# Tuning a minibinder against a phage head closure protein

The target was a phage head closure protein from Eubacteriales, possibly a single domain of it. Its binding site spanned strands and loops, mixing basic side chains with hydrophobic ones and a few aspartates.

Target sequence: MRCNVGKLNKRITFTAYTETINDIGQITLSEEPIKTVWANIMPIRGFEQTLEERLRPETVYRVLTRYHKGITPDMKIKYKDRLLHITEIINVDEGDFALEITATSKEIKDGKE

Starting sequence of the 63-residue helical binder: DEEDEEDEELDDLFYFIQQAIESGNYREVIRYMLILLRNFPEKEVDVAFEFLLEFYEEVKENQ

Structure prediction before any mutation:
């Protein structure tokens, strides 16, 4: 296997939005932690960026974990104080061996972090 | 549920084996691998062995 699994030494949490109904019948959304796992997570430095992306930076992360059931692209990854949006999940070799996940930060604006 | 608890335990075991490999603590590597072999289904052991072997080779290449 040559998927460059790296060291799984960071804690990440997969989260999902859950719809709840409050006391007055309104539907509310809350992000619920689904599972916390060991992962390798690092920014990707090899992508070409457009000028627009350089003016409004977005960081793309490569995330490697063991295979975990139930991880879907509509979930998010919480890492430290960052919430990352999953763009792709690859089951390495389709063998339930490991997950390679591509995730991006939300748009970052001064004073909104 | 019971599968989620087993997954969490296996996940932590992977972490500890990786730490033992990096520190050169062969006794702990062997001990954790024996725990893995004894306590987890064969399919999970096969997956773990391939993962940790690849990690070991990466550590050796970077030393």
């Amino acid at each position: 296997m040559r998927c460059n699994v790296g060291k799984l030494n960071k804690r990440i949490t997969f989260t999902a939005y859950t719809e709840t109904i409050n006391d007055i019948g309104q539907i509310t959304l809350s992000e619920e932690p689904i599972k916390t796992v060991w992962a390798n997570i690092m920014p990707i430095r090899g992508f070409e960026q457009t000028l627009e992306e350089r003016l409004r930076p977005e960081t793309v992360y490569r995330v490697l974990t063991r295979y975990h059931k139930g991880i879907t692209p509509d979930m998010k990854i919480k890492y430290k104080d960052r919430l990352l949006h999953i763009t792709e999940i690859i089951n390495v070799d389709e063998g339930d061996f490991a997950l390679e996940i591509t995730a991006t930060s939300k748009e970052i604006k001064d004073g909104k972090e | 549920d019971e599968e989620d608890e087993e997954d969490e335990e296996l996940d932590d075991l992977f972490y500890f084996i990786q730490q033992a490999i990096e520190s050169g603590n062969y006794r702990e590597v062997i001990r954790y691998m024996l725990i893995l072999l004894r306590n987890f289904p064969e399919k999970e052991v096969d997956v773990a062995f391939e993962f940790l072997l690849e990690f070991y080779e990466e550590v050796k290449e970077n030393q």

All structures and binding effects here were computed, not measured. Each variant was made from, and compared with, the best design so far, called the baseline.

## 1. D11M + E54F

Binder D11, in helix 1, formed salt bridges with target R11 and R66, lay against V37 and W38, and hydrogen-bonded to the W38 backbone. Binder E54, in helix 3, only grazed target R2 and V5.

Carrying D11M + E54F, the binder was predicted to bind far worse than the baseline. No reliable pose emerged. Losing the aspartate's charge was a plausible cause, though the two mutations were not separated.

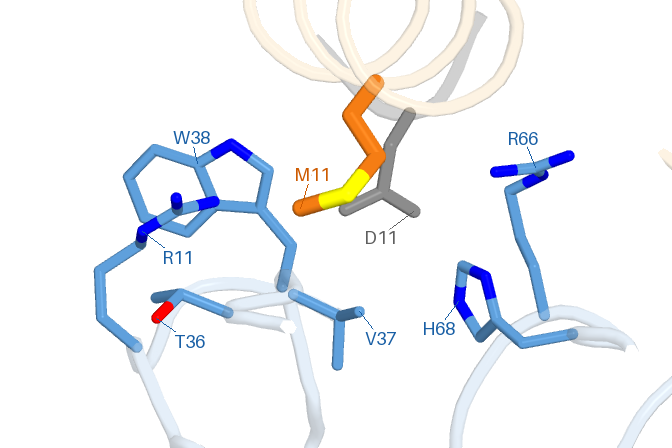
D11M laid onto the earlier pose, with the old side chain gray, the new one orange and target residues, including R11, W38 and R66, blue. Here and below, any dashes link polar atoms that lie close in one sampled model; the discussion ignores those that don't recur across predictions.

## 2. M33I

Binder M33, in helix 2, had no lasting contact with the target. The predicted effect of M33I on binding was roughly neutral, and the baseline was kept.

Isoleucine also stayed off the target, but the pose shifted. Among other changes, binder Q18 gained a hydrogen bond to the target G6 backbone while binder Q19 lost its bond to target K7, so gains and losses may have cancelled.

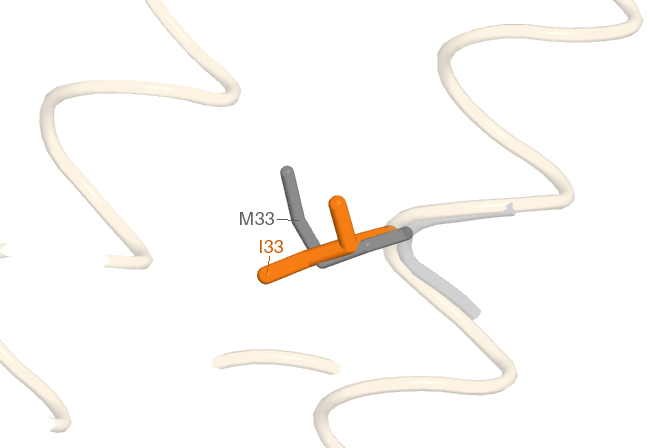
M33I, with no target residue close enough to draw.

## 3. D11N

This mutation kept the size of binder D11 but removed the charge that paired with target R11 and R66. If D11N was introduced, binding was expected to weaken sharply.

The binder could not be placed with confidence. Asparagine can still hydrogen-bond, which suggested that this basic patch needed the negative charge itself.

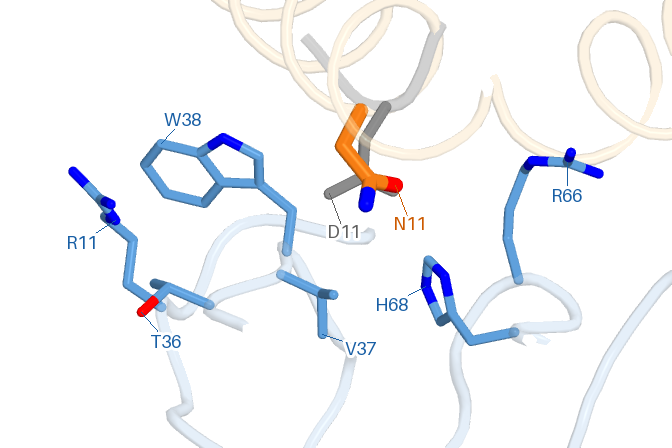
D11N beside target R11, W38 and R66.

## 4. L10W

Binder L10, in helix 1, rested against target R66. The L10W mutant was predicted to bind far less avidly than the baseline.

There was no dependable pose to inspect. The bulky indole may have crowded target R66, which also paired with binder D7 and D11.

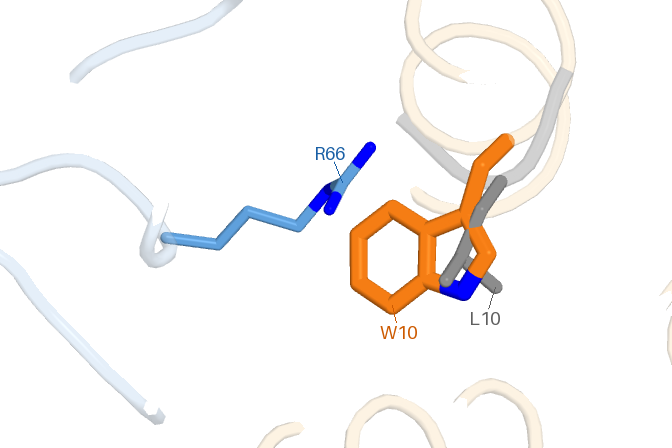
L10W next to target R66.

## 5. E50R + F51W

In helix 3, binder E50 lay against target F97, and binder F51 touched target V5, L8 and A98. Given E50R + F51W, modelled binding rose, and this variant became the baseline.

Binder R50 still touched target F97 and added a salt bridge to D93. Binder W51 kept the phenylalanine's partners and also reached target L64 and F97. Better charge matching and fuller hydrophobic packing could each have contributed.

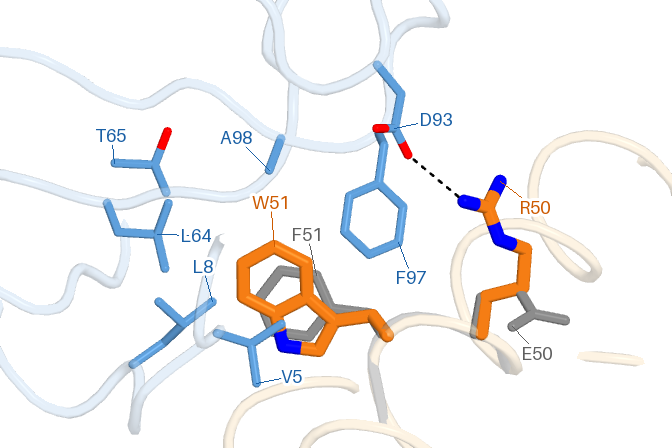
E50R + F51W with target V5, L8, L64, D93 and F97.

## 6. F14L + F55Y

Binder F14, in helix 1, leaned on target R66, while binder F55, in helix 3, covered target V5, G6 and K7. With F14L + F55Y, the binder was computed to bind worse than the baseline.

Binder L14 still met target R66, but the tyrosine retained only target K7, and binder R50 lost its salt bridge to target D93. Reduced bulk at position 14 or a poorly accommodated hydroxyl at 55 might have been responsible.

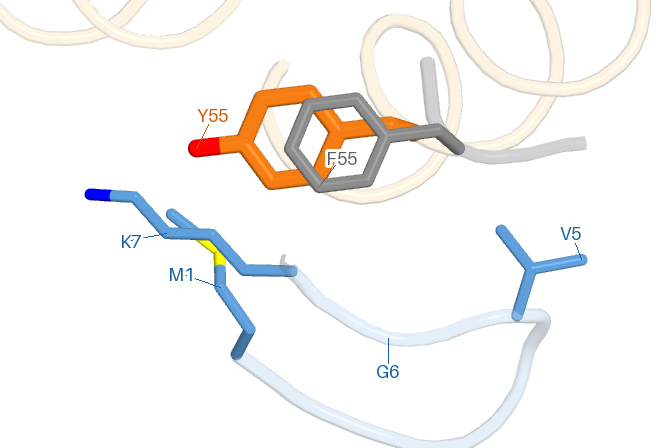
F55Y near target V5, G6 and K7.

## 7. V47K

Binder V47, in helix 3, sat against target F97. The computed effect of V47K was about neutral, and it was not carried forward.

The lysine still touched target F97 and hydrogen-bonded to the D96 backbone, while binder D11 lost contact with target V37. The new bond may merely have offset that loss.

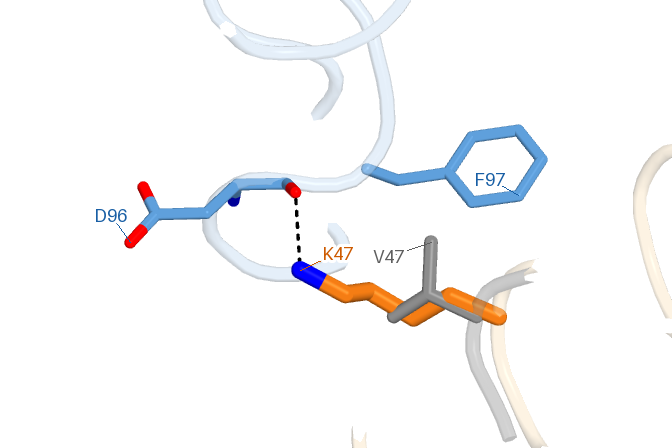
V47K beside target D96 and F97.

## 8. D7Y + Y15I

In helix 1, binder D7 formed salt bridges with target K35 and R66 and a hydrogen bond with H68. Binder Y15 lay against target N9 and W38. If both mutations were introduced, binding was expected to weaken greatly.

No trustworthy pose was found. Removing an acid from the basic patch was a likely cost, as was losing the aromatic ring beside target W38.

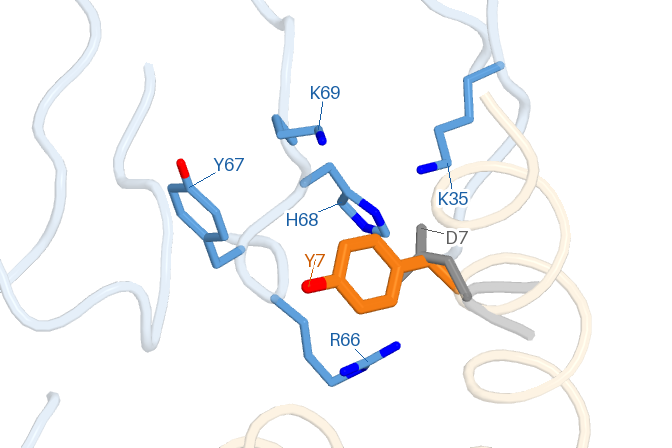
D7Y among target K35, R66 and H68.

## 9. Q18L

Binder Q18, in helix 1, touched target K7 and L8 and hydrogen-bonded to the L8 backbone. The Q18L mutant was predicted to bind more avidly than the baseline, and replaced it.

Leucine gave up the hydrogen bond but stayed against target L8, and binder W51 gained contact with target T65. A nonpolar neighbour probably suited target L8, being cheaper to bury than an amide.

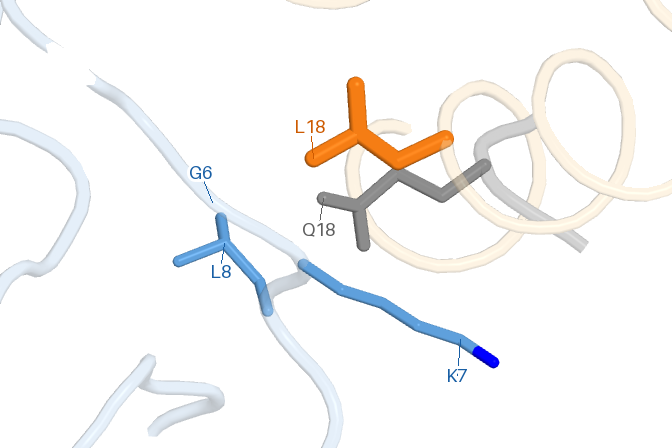
Q18L with target G6, K7 and L8.

## 10. R50E + W51F

This variant restored two starting residues. Binder R50 had engaged target D93 and F97, while binder W51 touched target V5, L8, L64, T65, R66, F97 and A98 and hydrogen-bonded to the F97 backbone. Given R50E + W51F, predicted binding dropped steeply.

The glutamate lost the salt bridge and only brushed target F97. The phenylalanine lost target V5, L64 and the hydrogen bond. Elsewhere, binder K43 lost its salt bridge to target D96, and binder E58 its bonds to the target V5 and G6 backbone, suggesting that the pair had helped seat helix 3.

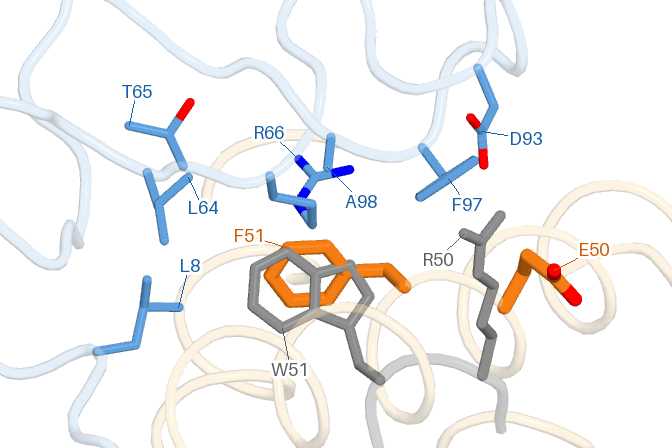
R50E + W51F near target L8, L64, D93 and F97.

## 11. D11Y + E61V

Binder D11 engaged target V37, W38 and R66, and binder E61, in helix 3, formed a salt bridge with target R2. Carrying D11Y + E61V, the binder was predicted to bind far worse than the baseline.

As with the earlier replacements of binder D11, no credible pose resulted. That again pointed to the lost charge, although E61V may have added to the damage.

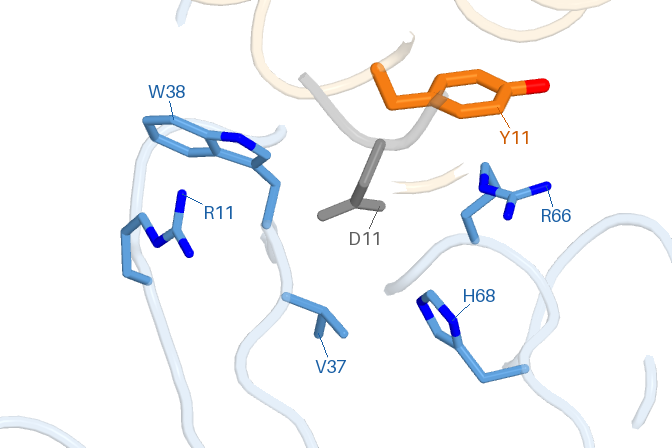
D11Y beside target V37, W38 and R66.

## 12. E44I + E61I

Binder E44, in helix 3, scarcely reached target R66, while binder E61 paired with target R2. The modelled effect of E44I + E61I was strongly negative.

Neither isoleucine held a target contact, and binder K43 lost its salt bridge to target D96. Even peripheral acids may have helped attract this basic site, though their separate contributions were unresolved.

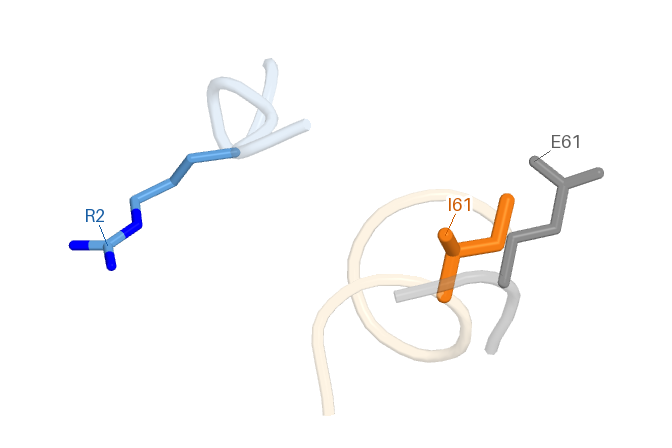
E61I with target R2.

## 13. Q19E + W51F

Binder Q19, in helix 1, hydrogen-bonded to target K7, and binder W51 filled the patch around target L8, L64 and F97. If Q19E + W51F was introduced, binding was expected to become much weaker.

The glutamate touched target K7 without a hydrogen bond or salt bridge. The phenylalanine lost target L64, T65, R66 and the bond to the F97 backbone. Both variants containing W51F fared poorly, which implicated the smaller ring without isolating it.

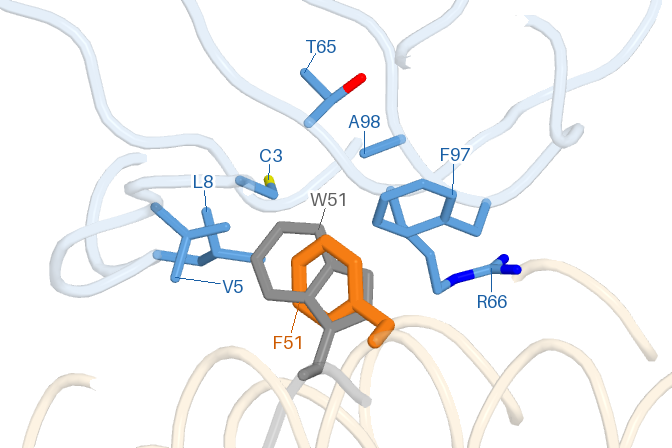
W51F among target V5, L8, F97 and A98.

## 14. E54K + F55Y

Binder E54 rested on target V5, and binder F55 on target V5, G6 and K7. The E54K + F55Y mutant was predicted to bind much less avidly than the baseline.

The pose shifted. The lysine reached target V92 and F97 and paired with E100, while the tyrosine hydrogen-bonded to the target L8 backbone. However, binder K43 and R50 lost their salt bridges, and binder E58 approached the like-charged target E100. The new contacts apparently did not repay those costs.

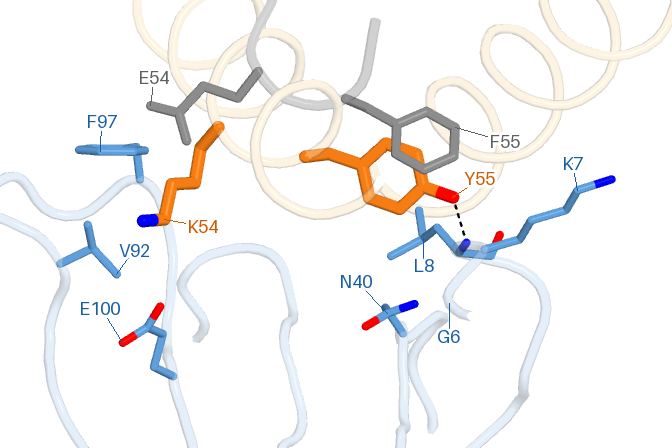
E54K + F55Y near target L8, V92, F97 and E100, with the old binder laid onto the new pose.

## 15. L18M + R50M

Binder L18 touched target L8, and binder R50 paired with target D93 while leaning on F97. Given L18M + R50M, computed binding dropped.

Binder M18 contacted target K7 and L8, and binder M50 kept only target F97. Since packing survived, the missing salt bridge was a reasonable suspect, though L18M could also have mattered.

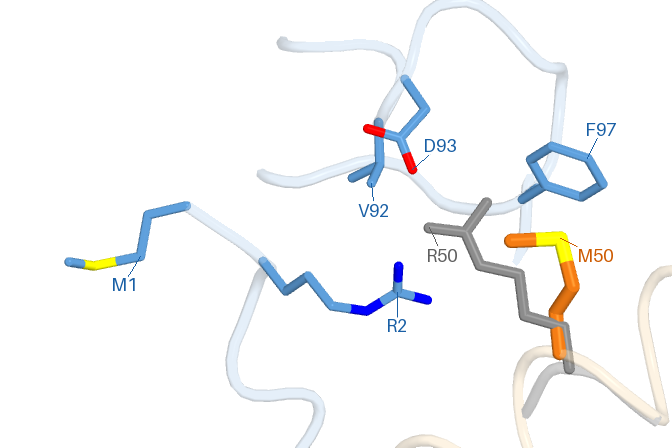
R50M beside target D93 and F97.

## 16. V47K

Binder V47 still lay against target F97, now in a baseline containing Q18L. Carrying V47K, this binder was predicted to bind far worse.

The lysine touched target D96 instead of F97. Binder K43 lost its salt bridge to target D96, and binder E58 its hydrogen bonds to the target backbone. The two lysines may have competed here, whereas the earlier baseline, which tolerated V47K, had lost no such bridge.

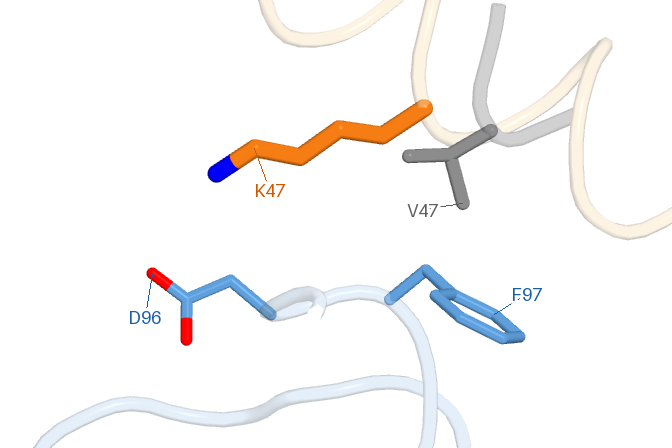
V47K with target D96 and F97.

## 17. F14Y + R50I

Binder F14 lay along target R66, and binder R50 engaged target D93 and F97. The predicted effect of F14Y + R50I was negative.

The tyrosine kept target R66 and added L8, while the isoleucine retained only target F97. As with R50M, hydrophobic contact seemed not to replace the salt bridge, although F14Y may have shared the blame.

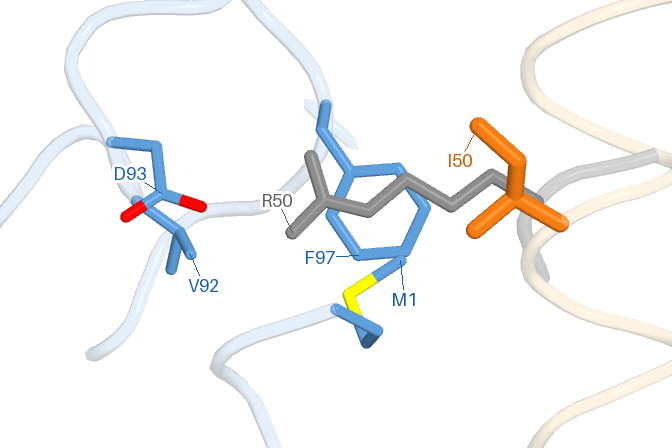
R50I near target D93 and F97.

## 18. Y32L + L37I

Binder Y32 and L37, both in helix 2, made no persistent contact with the target. If Y32L + L37I was introduced, binding was expected to improve, and this variant became the baseline.

Neither new residue engaged the target, so the contacts did not explain the gain. A change in the binder's internal packing was one possibility.

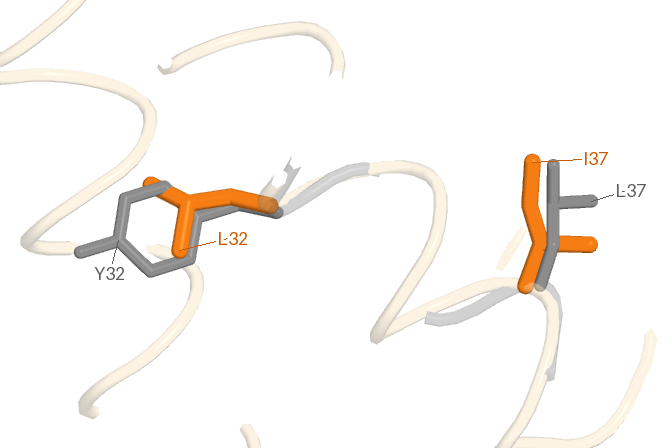
Y32L + L37I, with no target residue near enough to show.

## What this target wants from a binder

The best design carried Q18L + Y32L + L37I + E50R + F51W and was predicted to bind far better than the start.

Final sequence: DEEDEEDEELDDLFYFILQAIESGNYREVIRLMLILIRNFPEKEVDVAFRWLLEFYEEVKENQ

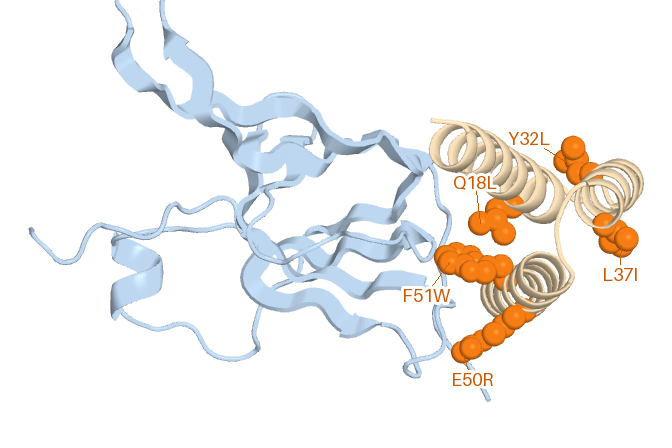
The final complex, with the target pale blue, the binder pale orange and side chains that differ from the start as orange spheres.

On binder helix 1, the predictions favored aspartates at 7 and 11 against the basic patch around target R66, with the clearest evidence for position 11. They also favored leucine at 18 against target L8. Binder L10, F14 and Y15 supplied packing around target R66 and W38.

On helix 3, they favored arginine at 50 facing target D93, together with tryptophan at 51 among target V5, L8, L64 and F97. The best design also kept binder V47 against target F97, and binder F55 and E58 along the target loop around G6. Away from the interface, binder L32 and I37 were favored as a pair.

The predictions argued against neutralizing binder D11, placing tryptophan at 10, or putting lysine at 47 once L18 was present. Less directly, since they came only in paired mutations, tyrosine at 55 and removal of the acids at 44 and 61 were also disfavored.